Side-chain changes in a minibinder against the RloB-like protein of Bifidobacterium pseudolongum

Target, RloB-like protein: MPRRKQTPPQHGRRRSARQRKARYLVVAVGAVTEKQYFAYLADLYDVVIDYRQKNLAPSQLAKMAVDIVAKQGTNTGVDAYQQVWVVVDVDDFHDLAQAERVLRSEPQTKLIVSNPCFEVWLLSHLERVPCSVMRTKDVEKRAKAKGLTDGSGSKQIVISALANKLDAAVDNVTRGNGVGNQEGAHPRWDASMAPWTDMPQVVAYLDEHHQRGER

Starting binder: MPLYALVFEALGLSEEEKRELAAEYEEMVEGIERNPDLWEKYIDETDDEETKAFRPVLEELKRRQ

Modelled complex:
């Protein structure tokens, strides 16, 4: 009968280290930049974020996420993913409406869209992204120019440039999302809604359930 | 032999997969070199087999120090 009770009675400062971290899943195409960012978030909030990378269209990524959740469904409360994030850029594919429909039946799984690309979120740590910065190449070039990315492929995030700026990022996105759109309702993946990112939803959930580590 | 090739061995990839993934894995190795403590913690905690396959890269980098 293993000891399940949390009793810090004995030697030293070691508690029973059997407490399990909360677990999250990202399903995405991005192999480097996004993976590094979620590794950084995992460290910052002291949670586990599994990252499943696959070169698939958004609707196929959504189906993969649903299948993963179904295979874990009723078996494990402790090991269950608290949320699943399907992280997609608009510039790669055009089936985002279908991806959203696929996820309608799976409430713990969220479609996290960045329009045109994830670097909108990186830029948002430093500024409200101007509406004139609407093409993927322009966003990527600006992120590099601002020192948010570097390395031989321009895919390495500069973690020190992001430190202590998460609240600013959320505020900049909240004020900036869709601001340039003057006409009618559009889904957030429409070109008129750029720049846009859903990443504040991820941060809000993590803040609601965990504490950020020291900076 | 480049460090990202260790990942190919760990995963048992086909020749087509190696060609498709070489640039991405090279970038991942670069990221591990820049932040080895972050990636060691991350690799220790993840269940993702592709990510875990980078552990030999961490071990080789430590050996070279």
């Amino acid at each position: 009968m293993p000891r399940r009770k949390q009793t810090p009675p004995q030697h030293g400062r070691r508690r029973s280290a059997r407490q399990r971290k909360a677990r999250y899943l990202v399903v995405a195409v991005g192999a480097v930049t996004e993976k590094q960012y979620f590794a950084y978030l995992a460290d910052l909030y002291d949670v586990v974020i599994d990252y499943r990378q696959k070169n698939l269209a958004p609707s196929q990524l959504a189906k993969m996420a649903v299948d993963i959740v179904a295979k874990q469904g009723t078996n494990t409360g402790v090991d269950a993913y608290q949320q699943v994030w399907v992280v997609v850029d608009v510039d790669d594919f055009h089936d985002l409406a279908q991806a959203e429909r696929v996820l309608r039946s799976e409430p713990q799984t969220k479609l996290i869209v960045s329009n045109p690309c994830f670097e909108v979120w990186l830029l948002s740590h430093l500024e409200r992204v101007p509406c004139s910065v609407m093409r993927t190449k322009d966003v990527e070039k600006r992120a590099k120019a601002k020192g948010l990315t570097d390395g031989s492929g321009s895919k390495q995030i500069v973690i020190s440039a992001l430190a202590n700026k998460l609240d600013a990022a959320v505020d900049n996105v909240t004020r900036g999302n869709g601001v340039g759109n003057q006409e009618g309702a559009h889904p957030r993946w429409d070109a008129s809604m750029a720049p846009w990112t859903d990443m504040p939803q991820v941060v809000a959930y993590l803040d609601e359930h965990h504490q950020r580590g020291e900076r | 032999m480049p460090l990202y090739a260790l990942v190919f061995e760990a995963l048992g990839l086909s020749e087509e997969e190696k060609r498709e993934l070489a640039a991405e894995y090279e970038e991942m190795v670069e990221g591990i070199e820049r932040n080895p403590d972050l990636w060691e913690k991350y690799i220790d905690e993840t269940d993702d087999e592709e990510t875990k396959a980078f552990r030999p890269v961490l071990e080789e980098l430590k050996r070279r120090q």

Every structure and binding outcome here is a prediction drawn from a modeled interface, not a measurement.

Design 1. Within the binder, the Lys41→Glu change greatly decreases predicted affinity for the target. Lys41, in helix 3, forms salt bridges with target Asp43 and Asp46, despite lying near target Lys21. With glutamate, the binder has no reliable modeled position, probably because the attraction to both aspartates turns into repulsion. The starting binder remains the working design.

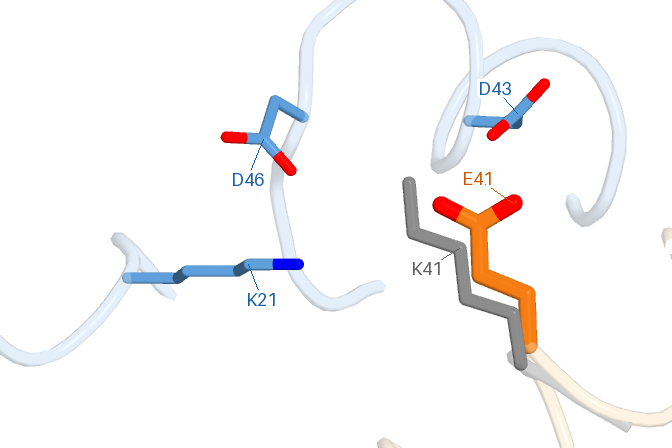
Lys41→Glu overlaid on the earlier pose, with the old side chain gray, the new one orange, and target Lys21, Asp43 and Asp46 blue. The close-ups each come from a single predicted structure, whose polar contacts are dashed; the discussion ignores those that don't recur across predictions.

Design 2. Taken on its own, Glu24→Lys appears to strongly disfavor predicted binding. Glu24, in helix 2, rests against target Ala31, whereas the lysine variant cannot be placed with confidence. That modest contact does not explain so large a loss, though a positive charge may be unwelcome here. The change is dropped.

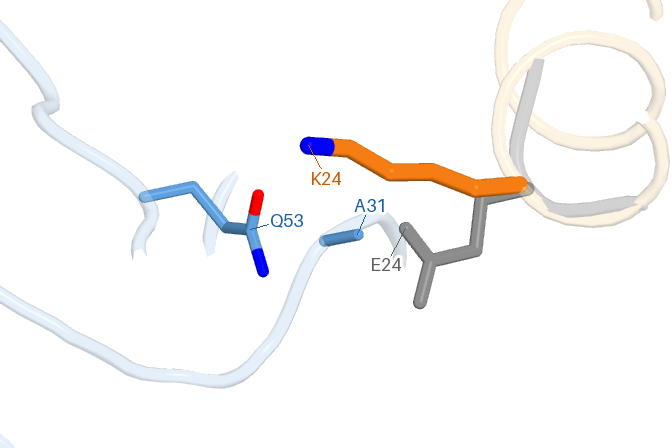
Glu24→Lys overlaid on the earlier pose, with target Ala31 and Gln53.

Design 3. Consider Thr51→Leu. Relative to the working design, predicted affinity is sharply lowered. Thr51, in helix 4, hydrogen-bonds to target Lys35, and no dependable complex emerges with leucine. Leucine is larger and has no hydroxyl, so the lost bond, crowding or both could be responsible. Thr51 stays.

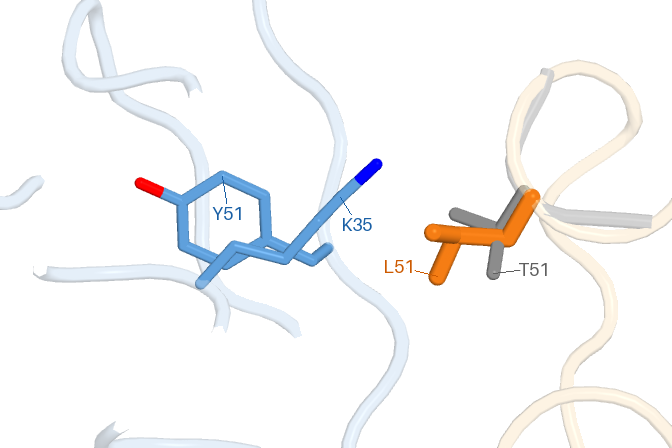
Thr51→Leu overlaid on the earlier pose, with target Lys35 and Tyr51.

Design 4. In terms of predicted binding, Glu50→Asp is an improvement over the working design. Glu50, in helix 4, only grazes target Gln53, and the shorter aspartate keeps the charge without making a lasting contact. Elsewhere, binder Asn35 now rests against target Ile159, while binder Glu27 loses its hydrogen bonds to target Ser152 and the Gly153 backbone. These mixed shifts do not clearly explain the gain. Asp50 joins the working design.

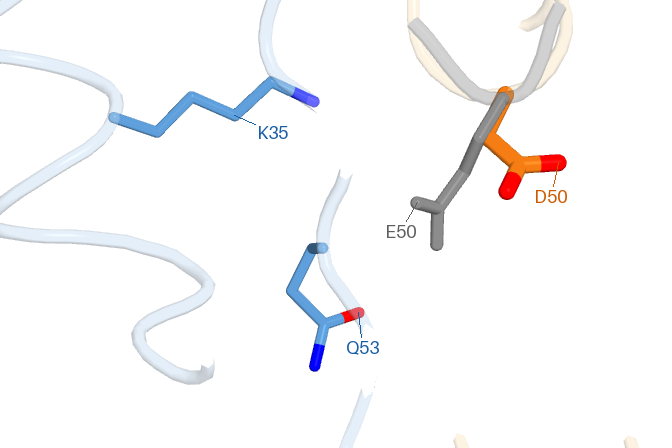
Glu50→Asp, shown with target Lys35 and Gln53.

Design 5. The binder's Glu27→Thr change greatly decreases its computed affinity for the target. Glu27, in helix 2, lies against target Val32 and Lys155, and its backbone hydrogen-bonds to target Gln156. The variant's placement is uncertain. Short, branched and uncharged, threonine probably cannot match glutamate's reach or complement the nearby lysine. Glu27 is retained.

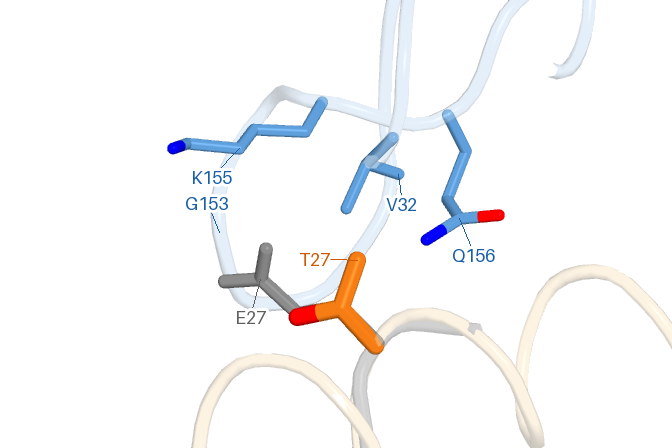
Glu27→Thr overlaid on the earlier pose, with target Val32, Gly153, Lys155 and Gln156.

Design 6. By itself, Met28→Trp appears to disfavor binding in the model. Met28, in helix 2, packs against target Val32 and Lys35. Tryptophan keeps Lys35, leaves Val32, and picks up target Ala31 and Gln36, with a hydrogen bond to the Ala31 backbone. Binder Glu27 also loses touch with target Lys155. The rigid ring may disturb a fit that flexible methionine allows, so added contacts need not mean a better interface. Met28 stays.

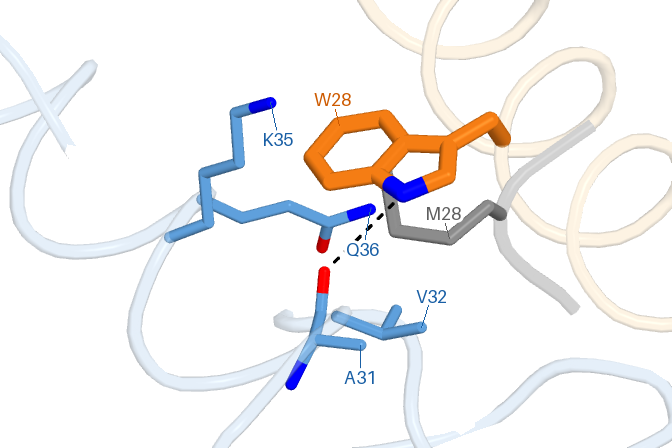
Met28→Trp, shown with target Ala31, Val32, Lys35 and Gln36.

Design 7. Consider Asp48→Lys. Against the working design, expected affinity is much lower. This loop aspartate only brushes target Lys35, Asp50, Tyr51 and Arg52, although it forms a salt bridge with Arg52 in the starting complex. Lysine yields no trustworthy binding arrangement, perhaps because target Lys35 and Arg52 repel another positive charge. The change is discarded.

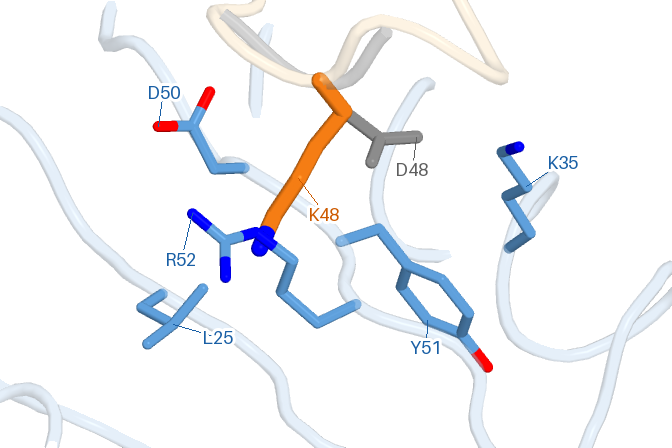
Asp48→Lys overlaid on the earlier pose, with target Leu25, Lys35, Asp50, Tyr51 and Arg52.

Design 8. For predicted binding, Arg34→Phe is a large step backward from the working design. Arg34, in helix 2, forms a salt bridge with target Asp150 and leans on target Gln156. With phenylalanine, the model cannot settle on a complex. An uncharged ring cannot replace the salt bridge, which likely contributes to the loss. Arg34 is kept.

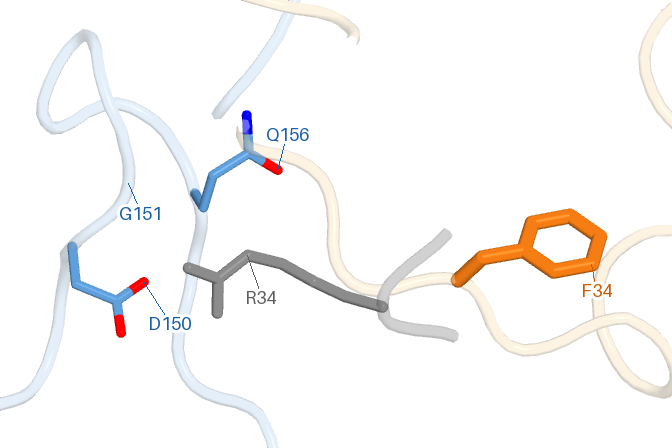
Arg34→Phe overlaid on the earlier pose, with target Asp150, Gly151 and Gln156.

Design 9. Within the binder, the Arg34→Met change steeply decreases modeled affinity. Arginine's contacts with target Asp150 and Gln156 again give way to an uncertain placement. Methionine is long and flexible but neutral, which suggests that a roughly similar shape is not enough without the charge. The working design is unchanged.

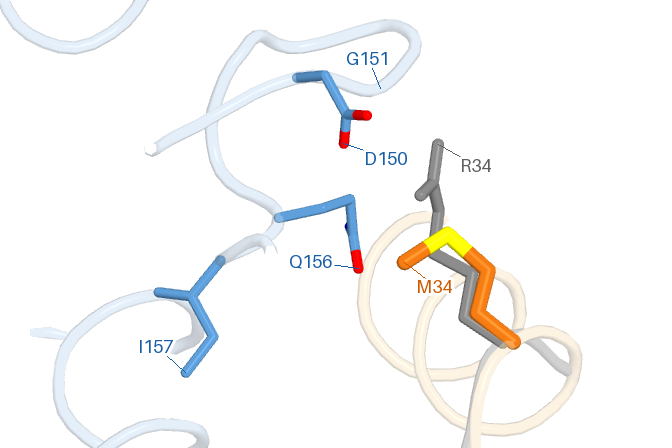
Arg34→Met overlaid on the earlier pose, with target Asp150, Gly151, Gln156 and Ile157.

Design 10. Taken on its own, Pro36→Ile appears to favor predicted binding. Neither residue at this helix 3 position makes a consistent contact with the target, and binder Asn35 loses its contact with target Ile159, so the contacts do not account for the gain. Replacing proline frees the backbone and might subtly alter how the helix sits. Ile36 is carried forward alongside Asp50.

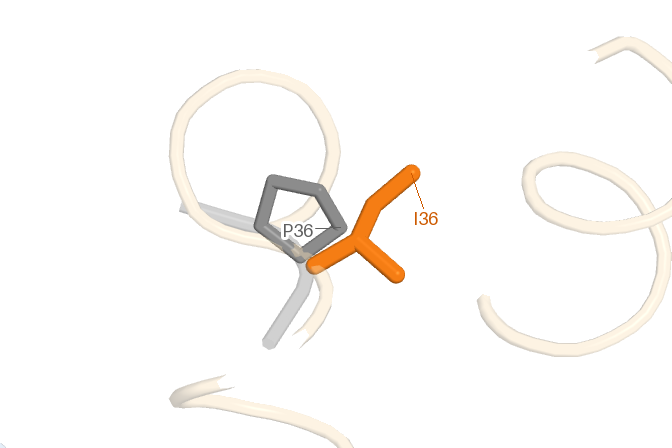
Pro36→Ile, with no target residue near enough to be drawn.

Design 11. Consider Tyr42→Gln. Relative to the working design, computed affinity falls a long way. Tyr42, in helix 3, sits against target Ala39, Ala42 and Ile49 and hydrogen-bonds to the Ile49 backbone. Glutamine keeps only the Ala39 contact, and a restored hydrogen bond from binder Glu27 to target Ser152 does not compensate. This nonpolar patch seems to suit a broad ring that can also reach the backbone with a polar group. Tyr42 stays.

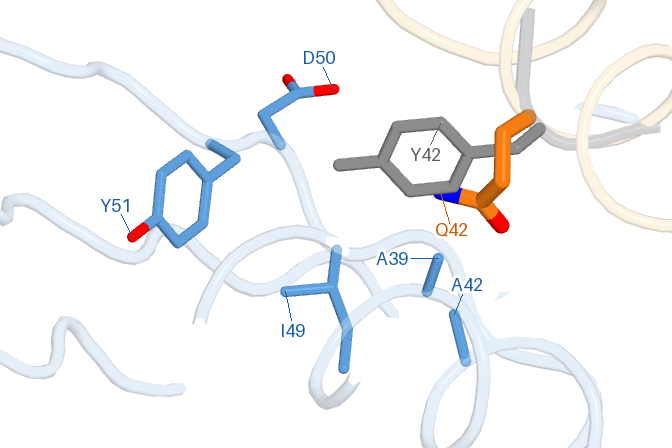
Tyr42→Gln, shown with target Ala39, Ala42, Ile49, Asp50 and Tyr51.

Design 12. In terms of modeled binding, Arg34→Ser is a step backward from the working design. The salt bridge to target Asp150 and the packing against target Gln156 disappear, and serine finds no stable partner. The penalty is smaller than with phenylalanine or methionine, possibly because this polar surface accommodates a small hydroxyl more readily than a hydrophobic group. Arg34 remains.

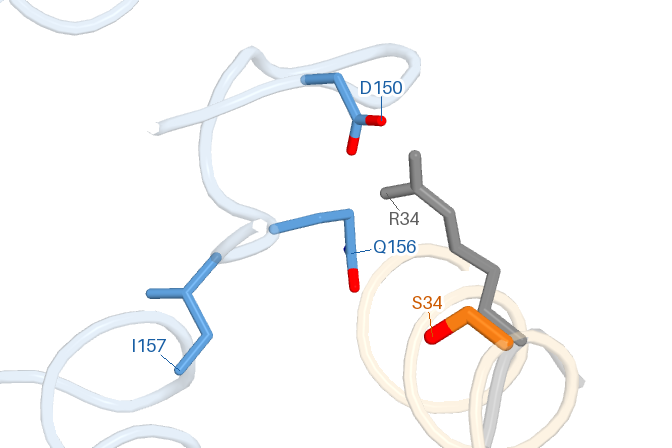
Arg34→Ser, shown with target Asp150, Gln156 and Ile157.

Design 13. The binder's Glu24→Phe change leaves its predicted affinity about the same. Phenylalanine keeps the contact with target Ala31 and adds target Val32, with no clear benefit. Position 24 therefore seems not to need a negative charge, and the earlier loss may reflect lysine's own properties. The working design keeps Glu24.

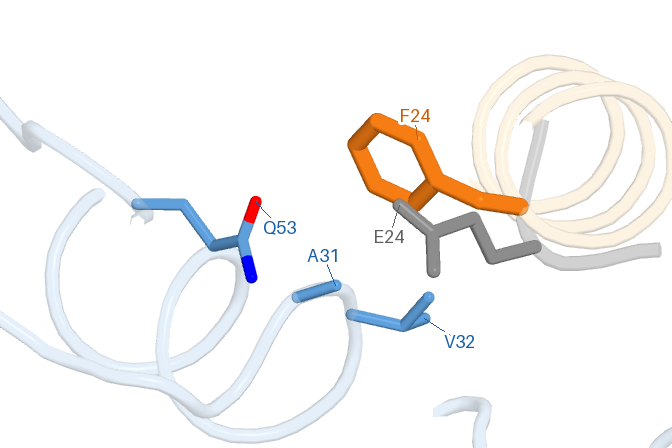
Glu24→Phe, shown with target Ala31, Val32 and Gln53.

Design 14. On its own, Gly31→Leu appears to weigh heavily against predicted binding. Gly31, in helix 2, hydrogen-bonds through its backbone to target Gln156, while the leucine variant has no convincing docked position. Having no side chain probably lets glycine bring the helix close to this target loop, an approach that leucine would obstruct. Gly31 is retained.

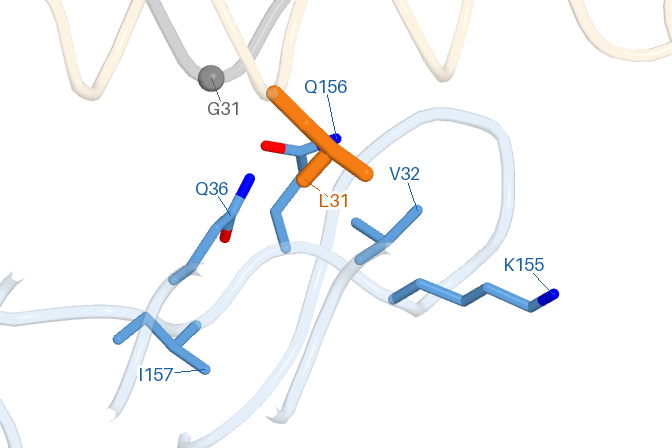
Gly31→Leu overlaid on the earlier pose, with target Val32, Gln36, Lys155, Gln156 and Ile157.

Design 15. Consider Arg34→Leu. Relative to the working design, predicted affinity is greatly lowered. Where arginine engages target Asp150 and Gln156, leucine leaves the whole complex in doubt. Leucine generally suits helices but cannot pair with aspartate, and the losses with every replacement tried here point to the value of that salt bridge. The change is set aside.

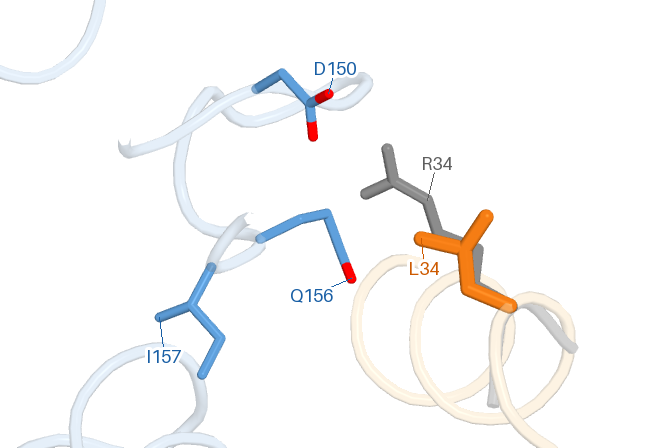
Arg34→Leu overlaid on the earlier pose, with target Asp150, Gln156 and Ile157.

The best design overall is design 10, which carries Glu50→Asp and Pro36→Ile. It is predicted to bind far better than the starting binder, and its interface is modeled with confidence.

Final binder: MPLYALVFEALGLSEEEKRELAAEYEEMVEGIERNIDLWEKYIDETDDEDTKAFRPVLEELKRRQ

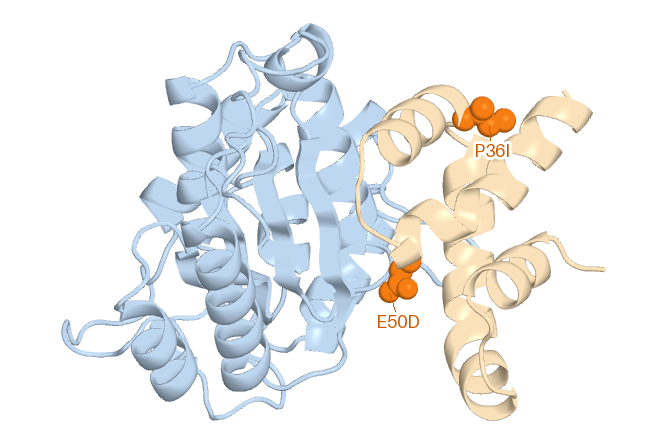
The final complex, with the target pale blue, the binder pale orange, and the changed side chains Ile36 and Asp50 as orange spheres.

The predictions favor a binder that matches this target's charges locally: Arg34 facing target Asp150, and Lys41 facing target Asp43 and Asp46. They also favor aromatic Tyr42 over target Ala39, Ala42 and Ile49, and small, polar Thr51 beside target Lys35. Along helix 2, they prefer long, acidic Glu27 and flexible Met28 against target Val32, with tiny Gly31 next to target Gln156. Binder Glu30, Leu38, Trp39, Glu45, Thr46 and Asp47 also make contacts, but their preferences are untested.

The predictions argue against reversing the charge at binder positions 24, 41 or 48, removing it at 34, adding bulk at 28, 31 or 51, and shrinking the side chain at 27 or 42. Position 24 tolerates phenylalanine without gaining from it. Both predicted gains, Ile36 and Asp50, lie outside the steady contacts, so the favored approach is to preserve the central side chains and explore the positions around them.